# Fitting an antibody to the ATP synthase epsilon chain

How do you cover a greasy surface without stranding the charges beside it? This site on the ATP synthase epsilon chain presents leucine, valine and phenylalanine side chains on its strands, with aspartates nearby. Nonpolar groups generally benefit from burial, whereas carboxylates need water or a polar partner.

The target sequence: MSALKVELVAADRKVWEGEAASVSARSIDGELGILPGHTPLLGVLVTGDVRIHTGGGTETVTIDSGFLSVDHDRVVIVADNVDAASLTSAQTA

The starting antibody Fv: VH: EVQLVQSGAEVKKPGESLKISCKGSGYSFTNSFIAWVRQMPGKGLEWMGMIYPGSSYIRYSPSFQGQVTISADKSITTAYLQWSSLKASDTAMYYCARLDRTYGLAPDYWGQGTLVTVSS VL: DIVMTQTPLSSPVTLGQPASISCRSSQSSISSIWNKLLSWLQQRPGQPPRLLIYKASDRFSGVPDRFSGSGAGTDFTLKISRVEAEDVGVYYCMQPGPRSSTFGGGTKVEIK

This is the structural model for those sequences.
Amino acid sequence: MSALKVELVAADRKVWEGEAASVSARSIDGELGILPGHTPLLGVLVTGDVRIHTGGGTETVTIDSGFLSVDHDRVVIVADNVDAASLTSAQTA
Amino acid sequence: EVQLVQSGAEVKKPGESLKISCKGSGYSFTNSFIAWVRQMPGKGLEWMGMIYPGSSYIRYSPSFQGQVTISADKSITTAYLQWSSLKASDTAMYYCARLDRTYGLAPDYWGQGTLVTVSS
Amino acid sequence: DIVMTQTPLSSPVTLGQPASISCRSSQSSISSIWNKLLSWLQQRPGQPPRLLIYKASDRFSGVPDRFSGSGAGTDFTLKISRVEAEDVGVYYCMQPGPRSSTFGGGTKVEIK
Repeated sequence: MSALKVELVAADRKVWEGEAASVSARSIDGELGILPGHTPLLGVLVTGDVRIHTGGGTETVTIDSGFLSVDHDRVVIVADNVDAASLTSAQTA
Repeated sequence: EVQLVQSGAEVKKPGESLKISCKGSGYSFTNSFIAWVRQMPGKGLEWMGMIYPGSSYIRYSPSFQGQVTISADKSITTAYLQWSSLKASDTAMYYCARLDRTYGLAPDYWGQGTLVTVSS
Repeated sequence: DIVMTQTPLSSPVTLGQPASISCRSSQSSISSIWNKLLSWLQQRPGQPPRLLIYKASDRFSGVPDRFSGSGAGTDFTLKISRVEAEDVGVYYCMQPGPRSSTFGGGTKVEIK
């Protein structure tokens, strides 16, 4: 199964990094779901959960607002007011 | 063809309220953002906030949160910037601009500006 | 918040000569994809700003080809290959951020 390379960035720090099977988030136009092979996209995220589905389970992060960029299986989420306490694993390289 | 037309210049006293407007035409008003930008006399551009009229999603710059109100009326394709109590330091040119996701949220079209003068 | 630092503050240029304006973003840890959402604006005297370049290097409709943008990482450049009288004004870079967008401080281009 192909994988996404995911970075979650708040302000000027990387909050989470790793591989994922999928990412979902609430956008201004409705729910977004990103799978490997997704076409390039710039999403505008609203208040809600970002869910990162990994082989070890689902990491959930609550954000106020942000952006999601996907290109060539790289997903970058740039968020404001990230609640990192909801993450269950340490940042991976 | 895309046009943003702003309301005319205002001369006000401190403590008065004010609501200025930005009417968009020539595009889908509900599928783009409108941003408000301040330019104080002789100074650079300052981002105040933006609205997505399609869902009424509003985001304020931290410096302007609680200082102004941004709103829109999609039935007349108009965005608004409003003060409840003006200060002399609010004297500035105020621009609206459209943001388009296809241009990476670049401000692709600008209104002509609304000059607001607040003096006793 | 993102800080956008422009240099120089003022660029006096002889007609027909090139001009080069730099913009640096404080977002050094953000991915290169996001950093490319950088715009260049021109504000002629007494006029509203107008868009010149979006996505770091893409020229907006109606912008002469003497304007070009480039950049990687956190460092971006606007070049005017041959400055004309109509190019006098203040140039701003701009980048979207999660809370708000940020403008650079501006670079004034003048004919000397």

Binder residues are labelled VH or VL, with sequential numbering along each chain. Every structure and binding change here is computed by a model that evaluates predicted interfaces; none is measured. Each variant is compared with the working design, the best so far.

## 1. VH positions 52 and 57

Would VH tyrosine 52 to threonine and VH tyrosine 57 to phenylalanine be worth keeping? No, predicted binding declines sharply.

Both tyrosines rest against target Ile28. VH Tyr52 also hydrogen-bonds to target Asp29, while VH Tyr57 reaches target Val46. The variant cannot be placed reliably, but the shorter threonine plausibly gives up packing and reach. Removing the other ring's hydroxyl may matter too.

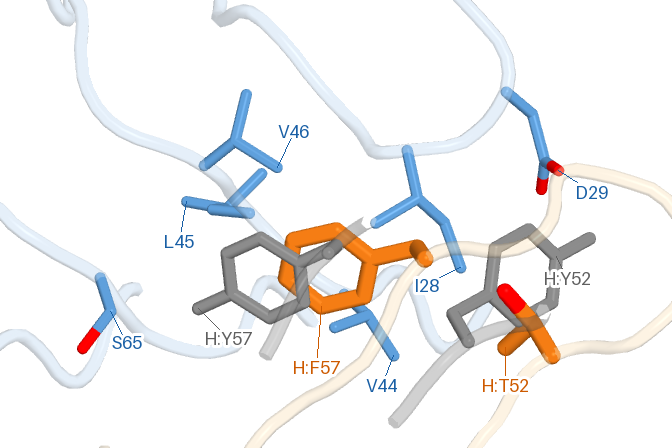
VH tyrosine 52 to threonine and tyrosine 57 to phenylalanine, old side chains gray and new orange, with target residues including Ile28, Asp29 and Val46 in blue. Here and below, any dashes link polar atoms that lie close in one sampled model; only those that persist from model to model count as bonds in the text.

## 2. VH position 55 and VL position 98

Do VH serine 55 to phenylalanine and VL proline 98 to leucine enhance predicted affinity? No, it is greatly diminished.

VH Ser55 only grazes target Ile28, but VL Pro98 nestles against target Val78, Ala79 and Asp80, with its backbone hydrogen-bonded to target Ser65. No dependable structure emerges for the variant. Proline's rigid ring may shape this loop, though the bulky new phenylalanine could also be responsible.

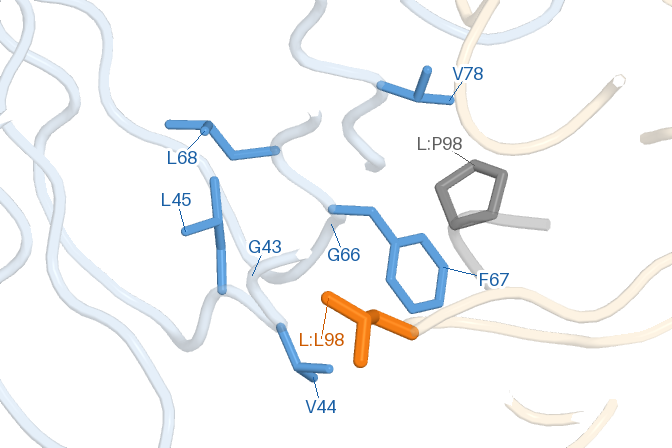
VL proline 98 to leucine, overlaid on the earlier pose near target Phe67 and Val78.

## 3. VH position 101 and VL position 27

Is binding better after VH arginine 101 to tryptophan and VL glutamine 27 to valine, or not? It is predicted to be much worse.

VH Arg101 forms a salt bridge with target Asp29, and VL Gln27 hydrogen-bonds to the backbone of target Ala11. The new contacts are uncertain, but tryptophan has no charge and valine's side chain cannot hydrogen-bond, so both interactions are probably forfeited.

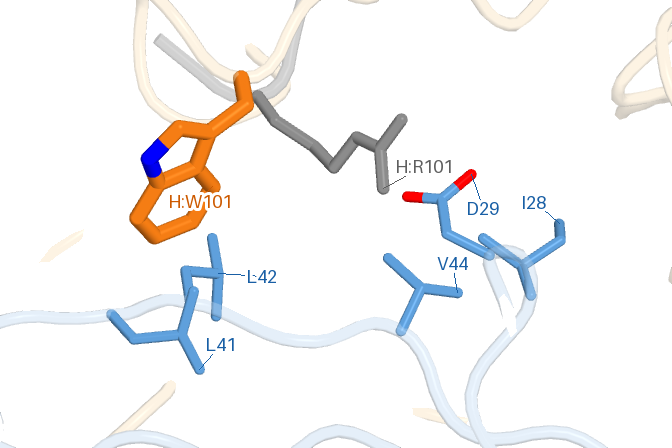
VH arginine 101 to tryptophan, overlaid on the earlier pose near target Asp29 and Val44.

## 4. VH position 105 and VL position 98

What is the net effect of VH leucine 105 to tryptophan with VL proline 98 to tyrosine? A net loss in modelled binding.

VH Leu105 lies against target Leu42 and Phe67, while VL Pro98 meets the target strand from Val78 to Asp80. Large aromatic rings may not fit where these smaller residues sit, although the variant's placement is too uncertain to confirm crowding.

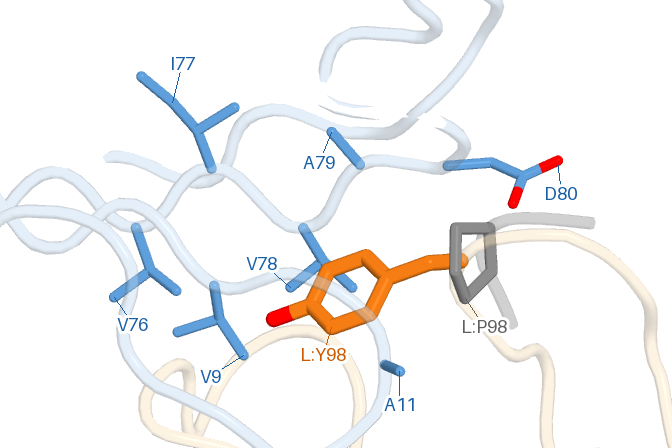
VL proline 98 to tyrosine, overlaid on the earlier pose near target Val78, Ala79 and Asp80.

## 5. VL positions 30 and 32

Do VL isoleucine 30 to valine and VL serine 32 to aspartate do anything to binding at all? Yes, they strengthen it in the prediction, and this variant becomes the working design.

VL Ile30 touches target Val9, whereas the smaller valine has no lasting target contact. Neither serine nor aspartate at VL position 32 has one either. The contacts do not explain this gain.

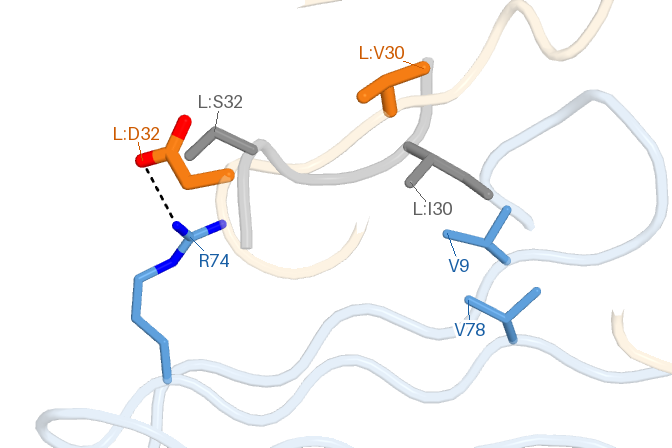
VL isoleucine 30 to valine and serine 32 to aspartate, with target Val9, Arg74 and Val78.

## 6. VH positions 55 and 59

Where does VH serine 55 to aspartate with VH arginine 59 to lysine belong: stronger binder, weaker binder, or no change? A far weaker binder, as computed.

In the working design, VH Arg59 hydrogen-bonds to the backbone of target Leu45, and VH Ser55 brushes target Ile28. Without a trustworthy variant structure, two explanations remain plausible: lysine may miss that backbone bond, or the added aspartate may repel target Asp29.

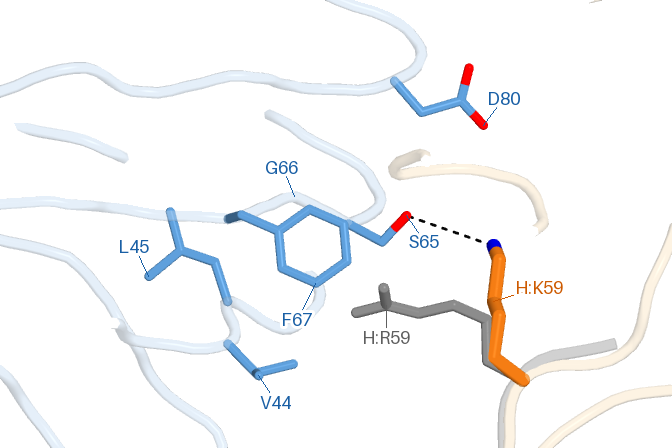
VH arginine 59 to lysine, with target Leu45, Ser65 and Asp80.

## 7. VH position 105 and VL position 36

If VH leucine 105 to aspartate and VL lysine 36 to glutamate were adopted, would they be worth keeping? No, predicted binding falls steeply.

VH Leu105 covers target Leu42 and Phe67, while VL Lys36 has no consistent target partner. The variant's orientation is unresolved, but burying a carboxylate against nonpolar side chains is probably costly. Both edits also make the binder more negative near an acidic site.

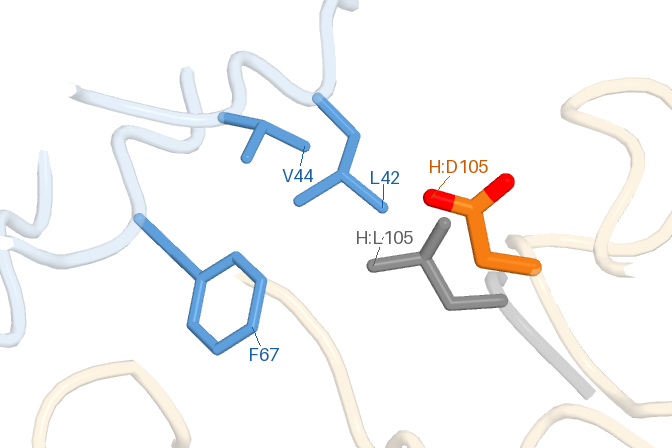
VH leucine 105 to aspartate, overlaid on the earlier pose near target Leu42, Val44 and Phe67.

## 8. VL positions 29 and 99

Does the variant with VL serine 29 to glycine and VL arginine 99 to leucine show enhanced affinity? No, its expected affinity is much diminished.

VL Ser29 hydrogen-bonds to the target backbone at Asp12 and Arg13, and VL Arg99 leans on target Asp80. No convincing arrangement is found after the edits. Glycine removes the hydroxyl and may loosen the loop, while leucine seems a poor neighbour for a carboxylate.

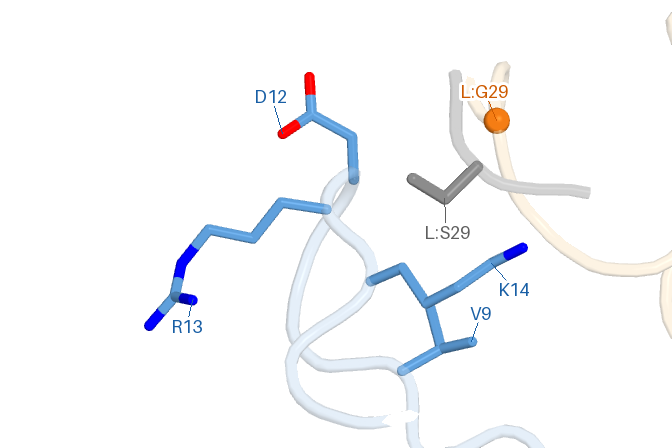
VL serine 29 to glycine, with target Asp12 and Arg13.

## 9. VL positions 34 and 96

Is binding better after VL tryptophan 34 to tyrosine and VL proline 96 to alanine? Better, yes, by prediction, and both edits join the working design.

VL Tyr34 keeps tryptophan's contact with target Val78 but gives up Phe67. VL Ala96 grazes that phenylalanine, where proline had no steady contact. VL Ile33 now meets target Phe67 and Leu68, and VH Arg101 reaches target Val44. Meanwhile, VH Arg59 loses its backbone bond, VH Leu105 leaves target Leu42, and VL Ser31 leaves target Val76. The smaller residues may allow favorable repacking, but neither edit can take sole credit.

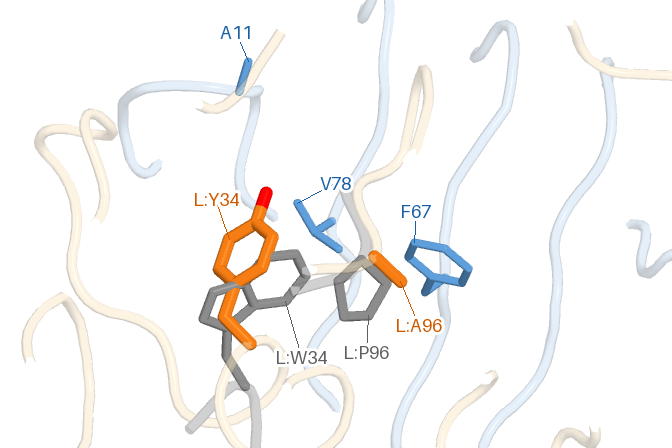
VL tryptophan 34 to tyrosine and proline 96 to alanine, with target Phe67 and Val78.

## 10. VH positions 52 and 57

What is the net effect of VH tyrosine 52 to asparagine and VH tyrosine 57 to lysine? A large loss in computed binding.

VH Asn52 preserves the hydrogen bond to target Asp29 but no longer covers Ile28. VH Lys57 retains target Ile28 and loses Val46. Elsewhere, new bonds to the target backbone accompany lost packing at target Leu42, Val44 and Leu68. Hydrogen bonding apparently cannot replace the nonpolar coverage that the rings provide.

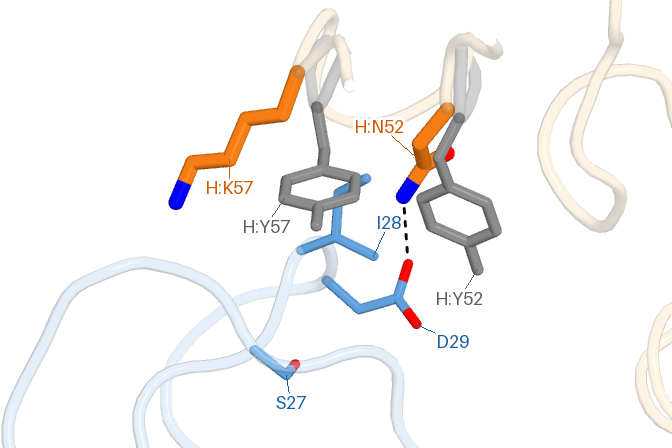
VH tyrosine 52 to asparagine and tyrosine 57 to lysine near target Ile28 and Asp29, with the old binder overlaid on the new pose.

## 11. VH position 52 and VL position 29

Do VH tyrosine 52 to leucine and VL serine 29 to tyrosine affect binding at all? Yes, they are predicted to weaken it greatly.

Leucine might still cover target Ile28, but it cannot reproduce tyrosine's hydrogen bond to target Asp29. VL Ser29 only skims target Val9 and Asp12 in the working design, and a large ring may crowd that spot. The variant has no reliable geometry to test either idea.

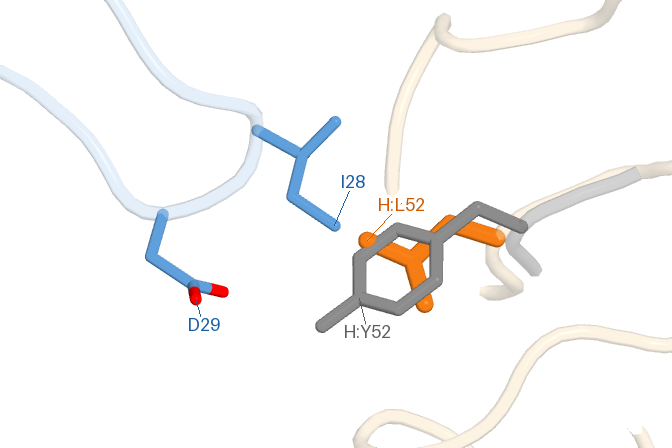
VH tyrosine 52 to leucine, with target Ile28 and Asp29.

## 12. VL positions 37 and 99

Do VL leucine 37 to valine and VL arginine 99 to histidine give a stronger binder, a weaker binder, or no change? A weaker binder, as modelled.

VL Leu37 presses against target Leu42 and Phe67, which valine scarcely reaches. VL Arg99 forms a salt bridge with target Asp80 in the working design, but the shorter, mostly neutral histidine only grazes it. Neighbouring VL Pro98 also loses packing. VH Arg59 gains a salt bridge with target Asp64, apparently too little to offset the lost reach.

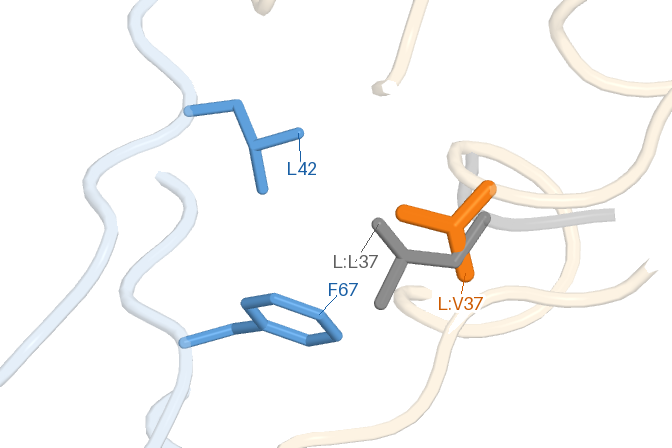
VL leucine 37 to valine, with target Leu42 and Phe67.

## 13. VH positions 101 and 103

Would VH arginine 101 to lysine and VH tyrosine 103 to glutamine be worth keeping? Yes, predicted binding improves, and the working design takes both.

VH Lys101 maintains the salt bridge with target Asp29 while dropping arginine's contact with target Val44. VH Gln103 lightly touches target Leu42, where tyrosine had no persistent contact. Keeping the charge probably makes lysine acceptable, but these small changes do not explain the improvement.

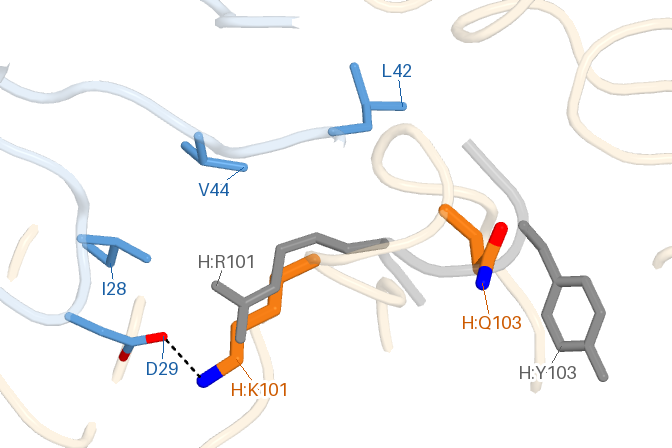
VH arginine 101 to lysine and tyrosine 103 to glutamine, with target Asp29, Leu42 and Val44.

## 14. VH position 101 and VL position 34

Do VH lysine 101 to arginine and VL tyrosine 34 to tryptophan enhance affinity? No, modelled affinity is sharply diminished.

The salt bridge to target Asp29 and the contact with target Val78 both survive. However, VH Tyr52 loses its hydrogen bond to target Asp29, and VL Ile33 leaves target Leu68. The larger side chains may disturb their neighbours. Both appear in earlier working designs, so their cost may depend on the surrounding edits.

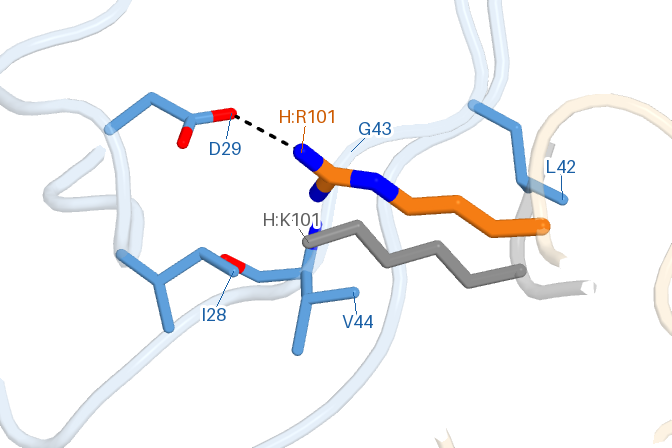
VH lysine 101 to arginine near target Ile28 and Asp29, with the old binder overlaid on the new pose.

## 15. VH position 102 and VL position 34

Is binding better after VH threonine 102 to asparagine and VL tyrosine 34 to phenylalanine, or not? Not better; the prediction is about the same, and the working design stays.

Either residue at VH position 102 just brushes target Leu42, and either ring meets target Val78, suggesting that the tyrosine hydroxyl is dispensable. New contacts from VL Gln27 and Ser28 to the target loop at Ala11 and Asp12 bring no evident benefit.

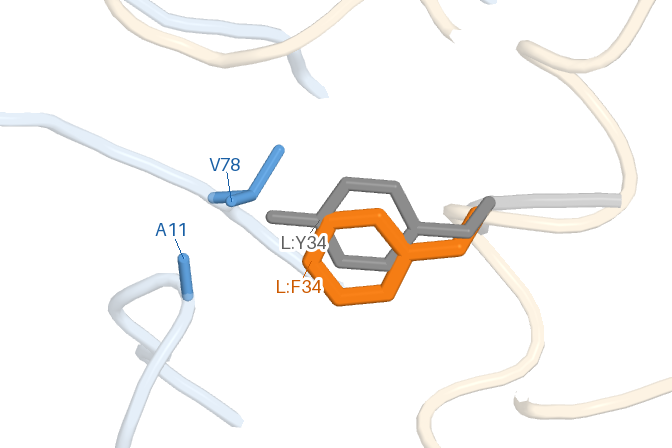
VL tyrosine 34 to phenylalanine, with target Ala11 and Val78.

## The resulting design

The best design overall is variant 13, predicted to bind far better than the start, with a confidently modelled interface. It carries VH Lys101 and Gln103, plus VL Val30, Asp32, Tyr34 and Ala96.

Its sequence: VH: EVQLVQSGAEVKKPGESLKISCKGSGYSFTNSFIAWVRQMPGKGLEWMGMIYPGSSYIRYSPSFQGQVTISADKSITTAYLQWSSLKASDTAMYYCARLDKTQGLAPDYWGQGTLVTVSS VL: DIVMTQTPLSSPVTLGQPASISCRSSQSSVSDIYNKLLSWLQQRPGQPPRLLIYKASDRFSGVPDRFSGSGAGTDFTLKISRVEAEDVGVYYCMQAGPRSSTFGGGTKVEIK

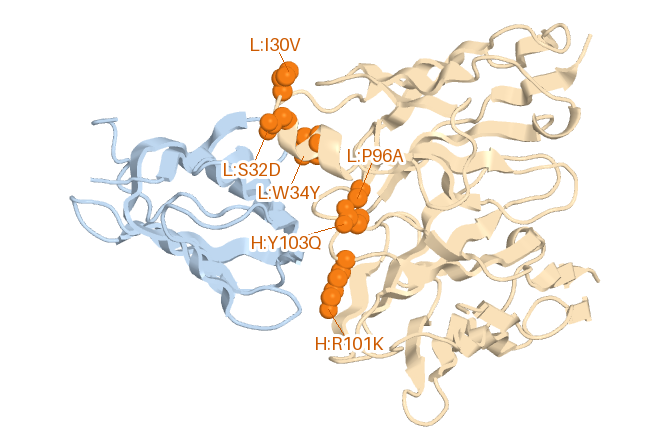
The whole final complex, target pale blue and binder pale orange, with side chains that differ from the start as orange spheres.

## What does this target want?

The predictions favor moderately sized nonpolar side chains over the target's strands. VH Leu105 covers target Val44 and Phe67, VL Leu37 meets target Leu42 and Phe67, and VL Ile33 spans the target surface around Phe67 and Val78. Beside target Val78, they favor proline at VL position 98 and tyrosine or phenylalanine at VL position 34.

Around target Ile28, the favored design keeps the rings of VH Phe33, Tyr52 and Tyr57. The target's aspartates get complementary partners: VH Tyr52 and Lys101 for Asp29, and VL Arg99 alongside Asp80.

Because the edits come in pairs, these individual preferences remain inferences. Taken together, the predictions argue against replacing the VH tyrosines at 52 and 57, putting charge or bulk at VH position 105, enlarging VL position 98, shortening VL position 37, or removing the positive charges beside the target's aspartates.